Edits to an antibody Fv against a DUF3343 protein

The target was the DUF3343 domain-containing protein from Clostridium intestinale.

Target sequence: MKIAYIVVFYSNSECLQLFKILKNKEFDISMIATPCTITAGCSRAIEFTENDLDKVIEEIKSNSIRIRNVYKRVINGKSLRYVLVKI

Starting Fv, with heavy (H:) and light (L:) chains each numbered sequentially: VH: EVQLVESGGGLVQPGGSLRLSCAASGFTLYNYEMHWVRQAPGKGLEWVAYIFLDFDYTSYADSVKGRFTISADTSKNTAYLQMNSLRAEDTAVYYCARTHGPTRRGGRITLPSALAYWGQGTLVTVSS VL: DIQMTQSPSSLSASVGDRVTITCRASQSIGRSLAWYQQKPGKAPKLLIYSASTLESGVPSRFSGSRSGTDFTLTISSLQPEDFATYYCQQNSVNPYTFGQGTKVEIK

A model of the two together, with the target as the first chain:
């Protein structure tokens, strides 16, 4: 629970597609609103745990899902921030 | 309360076109998956297509891809199925249906996709 | 495409009988399975979603279960109004395929 990752998309349709793929394979994922610190728009993102990072990346690539970025959620005292993950 | 009313069915020749409408009331169509499901006479259910405007997403069964187009008009709260290049095997009762829709719990979004609400159906007959 | 194989295709039963209908998915769909009831000349009606969650207003004699890719609809004590055709549907991966249906008839 301390460490989470999110996938951010160019479009909500790509988010929906990946979400259904990962749910079908029973990944422990959640759909959330994209944090305001990342985007000003009304977009959705997929949250998952660090244990699944490599598998989620593999699914994104194997299903050719276009994504914007993957971020690591970092909690530093009272602040919460997102750090870009190089893929 | 939640109501779905299909219209636009009828008799059409092979190769012809027809547009079905699904007028929705009791909810805002934009927020829900709206599906078309068909049933040929004496046969089982076949999923056709859905639109999810909130996610800017459409999807089609292979049997209709390239011939049918699903769309919606939020100002009329109505979904449409444009059917082109119709074939005899497209003869069926066409139902529109809506899912339960998204729910939110602690910032997390749940997307159930079961078809909770159904219209009465409209018959499309493709015959010479 | 994910195929949904329903069995049996029909059955005859008496009021009060326990009825079991199965549906097998050709690949994993998680819990993304729904059961529908359809009577002649009527639209389908949702009974069970997410494999085992009872839809509001559906009698408790209906239940659903999952074991891997095998899903079961059970009617614990068949009532006269339960004579109908039952369909499963996976709603995990497009296209959202239905099983071929199971007709439950009076014996």
């Amino acid at each position: 629970m301390k460490i989470a990752y999110i996938v951010v998309f160019y479009s909500n349709s790509e988010c929906l597609q990946l979400f259904k793929i990962l749910k079908n394979k029973e990944f422990d994922i959640s759909m959330i609103a994209t944090p305001c610190t990342i985007t000003a728009g009304c977009s959705r993102a997929i949250e998952f745990t660090e244990n699944d990072l490599d598998k989620v990346i593999e699914e994104i690539k194997s299903n050719s899902i276009r994504i914007r970025n993957v971020y690591k959620r970092v909690i530093n005292g009272k602040s919460l921030r997102y750090v870009l993950v190089k893929i | 309360e939640v109501q779905l009313v299909e219209s636009g069915g009828g008799l059409v020749q092979p190769g012809g076109s027809l547009r079905l409408s699904c007028a929705a009331s009791g909810f805002t169509l934009y927020n829900y998956e709206m599906h078309w499901v068909r049933q040929a006479p004496g046969k089982g259910l076949e999923w056709v297509a859905y639109i999810f405007l909130d996610f800017d997403y459409t999807s089609y069964a292979d049997s209709v891809k390239g011939r049918f187009t699903i769309s919606a008009d939020t100002s009329k709260n109505t979904a449409y199925l444009q059917m082109n290049s119709l074939r005899a095997e497209d003869t069926a009762v066409y139902y529109c249906a809506r899912t339960h829709g998204p729910t939110r719990r602690g910032g997390r979004i749940t997307l159930p996709s079961a078809l909770a609400y159904w219209g009465q159906g409209t018959l499309v007959t493709v015959s010479s | 495409d994910i195929q949904m194989t329903q069995s049996p295709s029909s059955l005859s039963a008496s009021v009060g009988d326990r009825v079991t209908i199965t549906c097998r998915a050709s690949q994993s769909i998680g819990r993304s399975l729904a059961w529908y009831q359809q009577k002649p000349g009527k639209a389908p009606k949702l009974l069970i979603y997410s494999a085992s969650t009872l839809e509001s207003g559906v009698p408790s004699r209906f239940s659903g279960s999952r074991s891997g890719t095998d899903f079961t609809l059970t009617i614990s004590s068949l009532q006269p109004e339960d004579f109908a055709t039952y369909y499963c549907q996976q709603n995990s991966v497009n296209p959202y395929t239905f099983g071929q249906g199971t007709k439950v008839e009076i014996k």

All structures were predicted, and the binding outcomes were computed from their interfaces rather than measured.

Variant 1. H:Y57F, in CDR-H2, was predicted to be neutral. H:Tyr57 had rested against the target's helical residues Ser13, Leu16 and Gln17. Phenylalanine kept Ser13 and Leu16 but lost Gln17, and L:Val93 lost its packing against target Asn24. The ring therefore seemed to matter more than its hydroxyl. The starting design remained the best design so far.

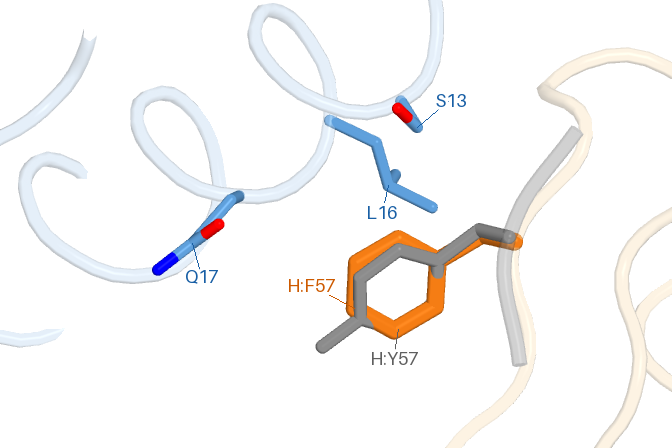
H:Y57F with target Ser13, Leu16 and Gln17; in close-ups the old side chain is gray, the new one orange and the target's residues blue. Here and below, any dashes link polar atoms that lie close in one sampled model; the text counts only contacts that most of the models share.

Variant 2. L:I29V shortened a CDR-L1 side chain by one carbon and was predicted to be beneficial. The backbone of L:Ile29 had hydrogen-bonded to target Asn24, whereas valine only grazed that residue. Elsewhere, H:Arg104 came near the similarly charged target Arg44. Neither change explained the gain. The edit was carried forward.

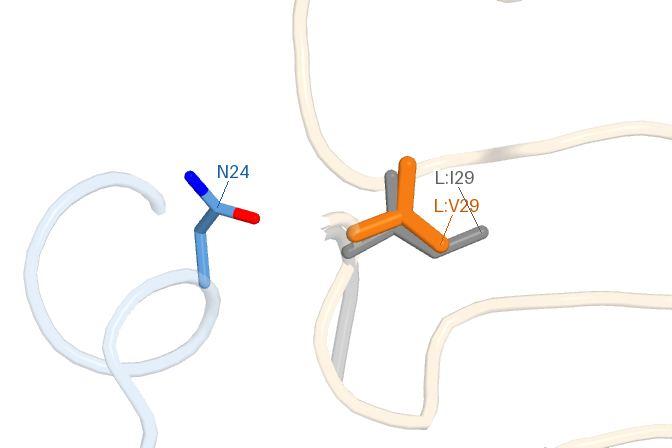
L:I29V beside target Asn24.

Variant 3. The pair H:D54L/H:G107M was predicted to be strongly deleterious relative to variant 2. H:Asp54 in CDR-H2 had formed a salt bridge with target Arg44, and H:Gly107 in CDR-H3 had brushed the target strand at Met31, Ile32 and Ala33. The variant could not be placed reliably on the target and was dropped. Losing the charge pair or crowding the strand with methionine could have been responsible, but the edits were not tested separately.

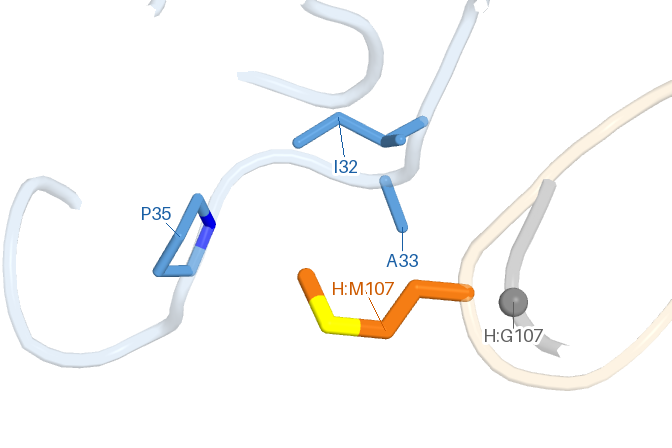
H:G107M with target Ile32, Ala33 and Pro35.

Variant 4. For H:E33Y, in CDR-H1, the prediction was strongly deleterious. H:Glu33 had made a salt bridge with target Lys20, and with tyrosine no dependable binding arrangement emerged. A bulky, uncharged ring probably fitted poorly where a carboxylate had met the lysine, although size and charge could not be told apart as causes. Glutamate was retained.

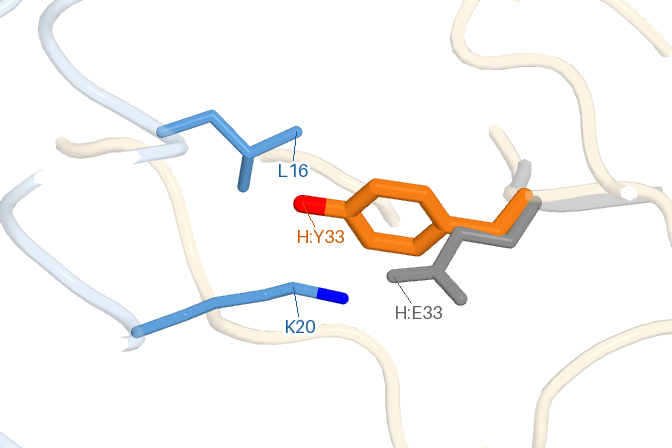
H:E33Y laid onto the earlier design's pose, with target Leu16 and Lys20.

Variant 5. H:L29I, also in CDR-H1, came out as neutral in the prediction. Neither leucine nor isoleucine made a consistent contact with the target, so exchanging these similarly sized hydrophobic residues probably left the binding surface much as it was. Variant 2 remained the best design so far.

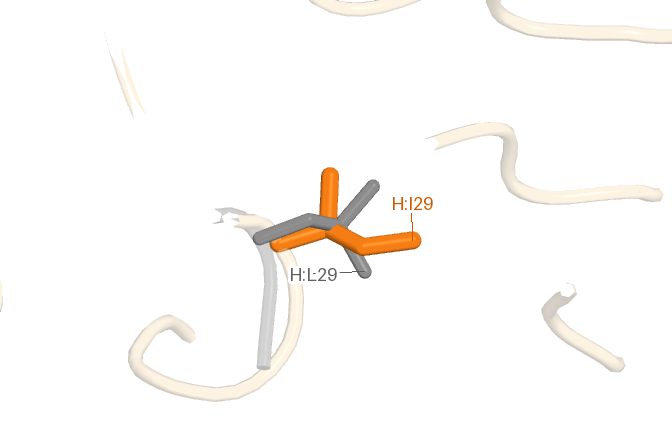
H:L29I, with no target residue close enough to be drawn.

Variant 6. Together, H:Y57P/L:V93I were predicted to be strongly deleterious. H:Tyr57 had covered target Ser13, Leu16 and Gln17, while L:Val93 in CDR-L3 had only skimmed target Asn24. The new complex was too uncertain for its contacts to be read. Proline removed an aromatic surface and may have distorted CDR-H2, making it a plausible cause, but a contribution from isoleucine could not be excluded. Both edits were discarded.

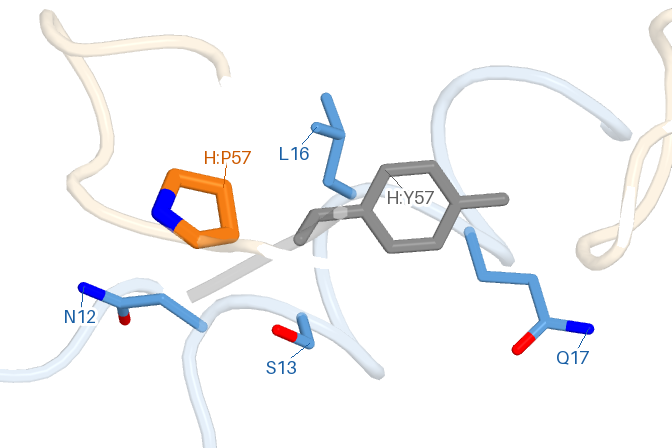
H:Y57P with target Asn12, Ser13, Leu16 and Gln17.

Variant 7. L:S92Q, in CDR-L3, had a neutral predicted effect and was not kept. L:Ser92 had packed against and hydrogen-bonded to target Asn24; the longer glutamine bonded to the backbone of target Lys23 instead. H:Tyr57 traded target Ser13 for Lys20, H:Phe52 lost its packing against target Leu16, and H:Glu33 lost its salt bridge to target Lys20. Tolerance of that last loss suggested that variant 4 had suffered from more than a missing salt bridge.

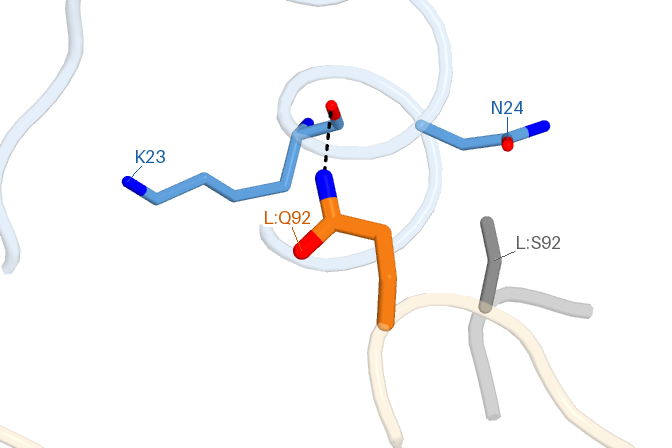
L:S92Q beside target Lys23 and Asn24.

Variant 8. The CDR-L1 edits L:S28L/L:V29K were predicted to be neutral. Both positions made only glancing contact with target Asn24 before and after. The new lysine also approached target Glu26 but formed no salt bridge. This loosely engaged stretch appeared to accept quite different side chains, and neither edit was adopted.

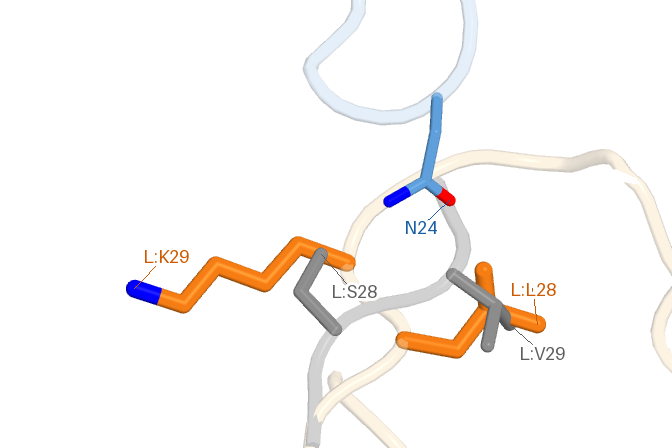
L:S28L/L:V29K near target Asn24, with the old binder laid onto the new pose.

Variant 9. L:R31N/L:P95S, spanning CDR-L1 and CDR-L3, was predicted to be beneficial compared with variant 2. L:Arg31 had lightly touched target Glu26, but asparagine had no lasting target contact, nor did either residue at L:95. Nearby, L:Ser32 and the backbone of L:Asn91 gained hydrogen bonds to target Asn24, while L:Ser92 lost its bond and packing there. H:Arg108 also lost a hydrogen bond to target Ser30. The light-chain loops may have settled more favorably around Asn24, though neither edit could be credited alone. Both were carried forward.

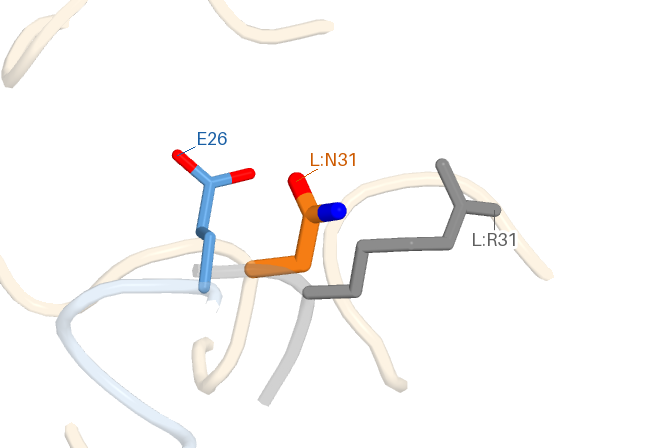
L:R31N with target Glu26.

Variant 10. Applied to variant 9, H:Y57F/L:V29I was predicted to be neutral. Phenylalanine matched tyrosine's packing against target Ser13, Leu16 and Gln17, again suggesting a dispensable hydroxyl. Isoleucine, like valine, only just reached target Asn24, and H:Arg108 regained its hydrogen bond to target Ser30. Valine's earlier advantage was not evident in this combination. The best design so far was unchanged.

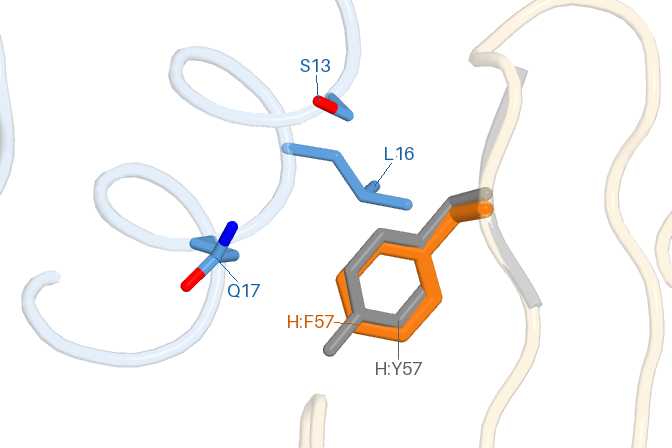
H:Y57F against target Ser13, Leu16 and Gln17.

Variant 11. With L:S92T, the predicted effect was neutral. Serine and threonine both made only marginal contact with target Lys20 and Asn24, so the added methyl group apparently found nothing useful to pack against. Serine stayed in place.

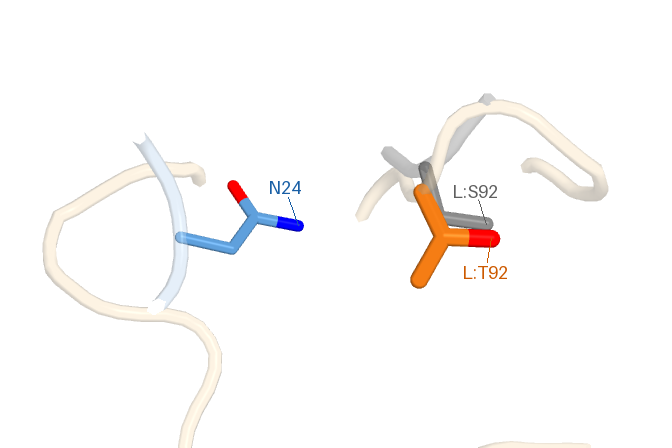
L:S92T beside target Asn24.

Variant 12. L:N91Q lengthened a CDR-L3 amide side chain and was predicted to be beneficial. Both residues hydrogen-bonded to target Asn24 through their backbone, an interaction that did not call for a longer side chain. Elsewhere, H:Tyr57 lost its packing against target Ser13. The contacts offered no clear reason for the improvement, but this became the best design so far.

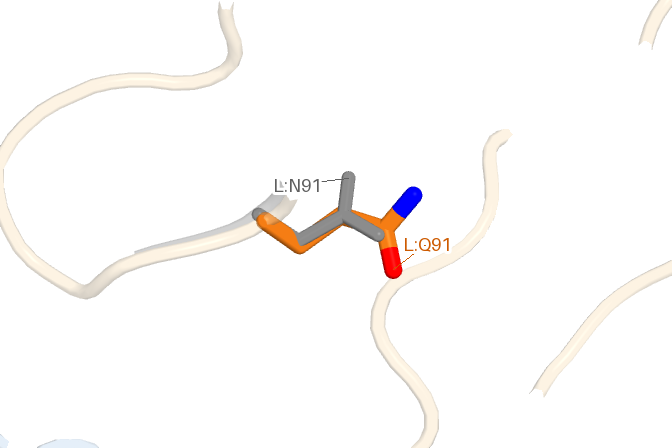
L:N91Q, with no target residue near enough to be shown.

Variant 13. L:Y96N, in CDR-L3, was predicted to be beneficial relative to variant 12 and was kept. L:Tyr96 had hydrogen-bonded to target Lys20, whereas the shorter asparagine had no persistent contact with the target. Meanwhile, H:Tyr57 recovered its packing against target Ser13. The tyrosine's hydrogen bond appeared unnecessary, and removing the ring may have given neighboring loops room to settle.

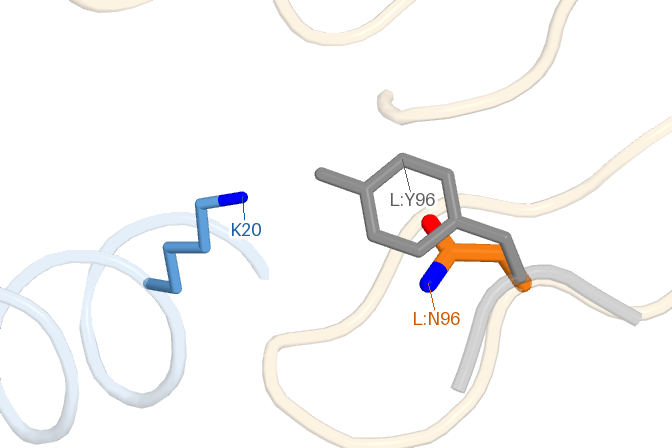
L:Y96N with target Lys20.

Variant 14. The CDR-H3 edit H:T110S gave a neutral prediction. H:Thr110 had brushed target Phe19, and serine, lacking the methyl group, gave up that contact. So light a touch probably contributed little. The edit was not carried forward.

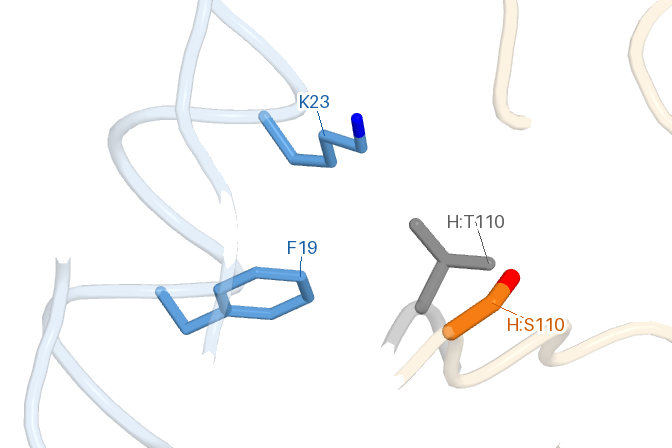
H:T110S near target Phe19 and Lys23.

Variant 15. L:Q91N restored the original asparagine and was predicted to be neutral against variant 13. The backbone hydrogen bond to target Asn24 persisted with either residue. Because the reversal carried no clear cost once L:Asn96 was present, glutamine's earlier advantage may have depended on its surroundings. Glutamine was retained.

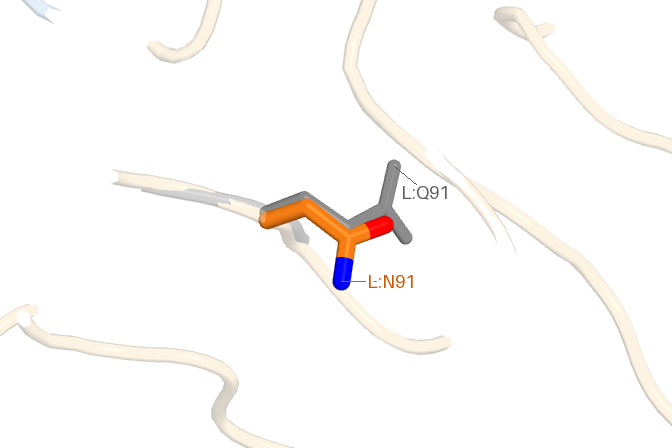
L:Q91N, with no target residue within drawing distance.

The best design overall was variant 13, which carried L:I29V/L:R31N/L:N91Q/L:P95S/L:Y96N and an unchanged heavy chain. Together these edits were predicted to be strongly beneficial relative to the start, and the interface was modelled with confidence.

Final sequence: VH: EVQLVESGGGLVQPGGSLRLSCAASGFTLYNYEMHWVRQAPGKGLEWVAYIFLDFDYTSYADSVKGRFTISADTSKNTAYLQMNSLRAEDTAVYYCARTHGPTRRGGRITLPSALAYWGQGTLVTVSS VL: DIQMTQSPSSLSASVGDRVTITCRASQSVGNSLAWYQQKPGKAPKLLIYSASTLESGVPSRFSGSRSGTDFTLTISSLQPEDFATYYCQQQSVNSNTFGQGTKVEIK

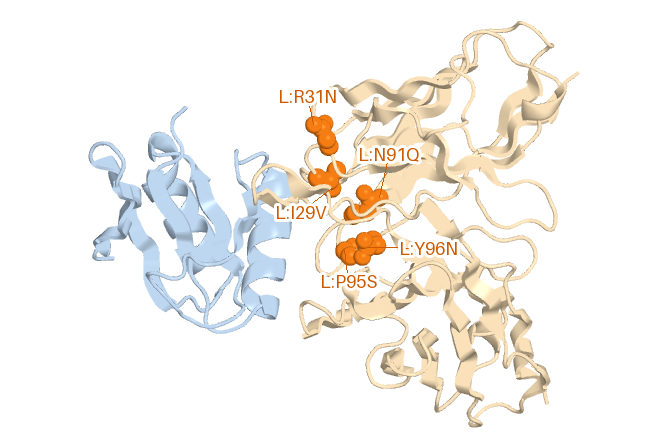
The whole final complex, with the target pale blue, the binder pale orange and side chains that differ from the start as orange spheres.

Against this target, the predictions favored aromatic and aliphatic heavy-chain residues covering the helix and neighboring strands. H:Phe52, H:Phe55 and H:Tyr57 gathered around target Leu16, with phenylalanine serving about as well at H:57. H:Ile109 and H:Leu111 covered target Met31, and the leucine also met target Phe19. Backbone hydrogen bonds joined H:Phe55 to target Ser13 and H:Ile109 to target Met31. Around this patch, opposite charges paired H:Glu33 with target Lys20, H:Asp54 with target Arg44, H:Arg108 with target Glu47, and framework L:Arg66 with target Glu26. Of these binder positions, only H:33, H:54 and H:57 were edited, so the case for the others rested on modelled contacts alone.

On the light chain, the predictions favored small or polar residues offering backbone and side-chain hydrogen bonds to target Asn24, as L:Ser28, L:Gly30, L:Ser32, L:Gln91 and L:Ser92 did, while L:Val93 lay against target Gln17 and Lys20. Asparagine was preferred over tyrosine at L:96, and the beneficial edits all fell at side chains that ended with little direct role in binding. The changes to avoid, by these predictions, were tyrosine at H:33 and the pairs H:D54L/H:G107M and H:Y57P/L:V93I, each of which removed an acidic or aromatic heavy-chain contact.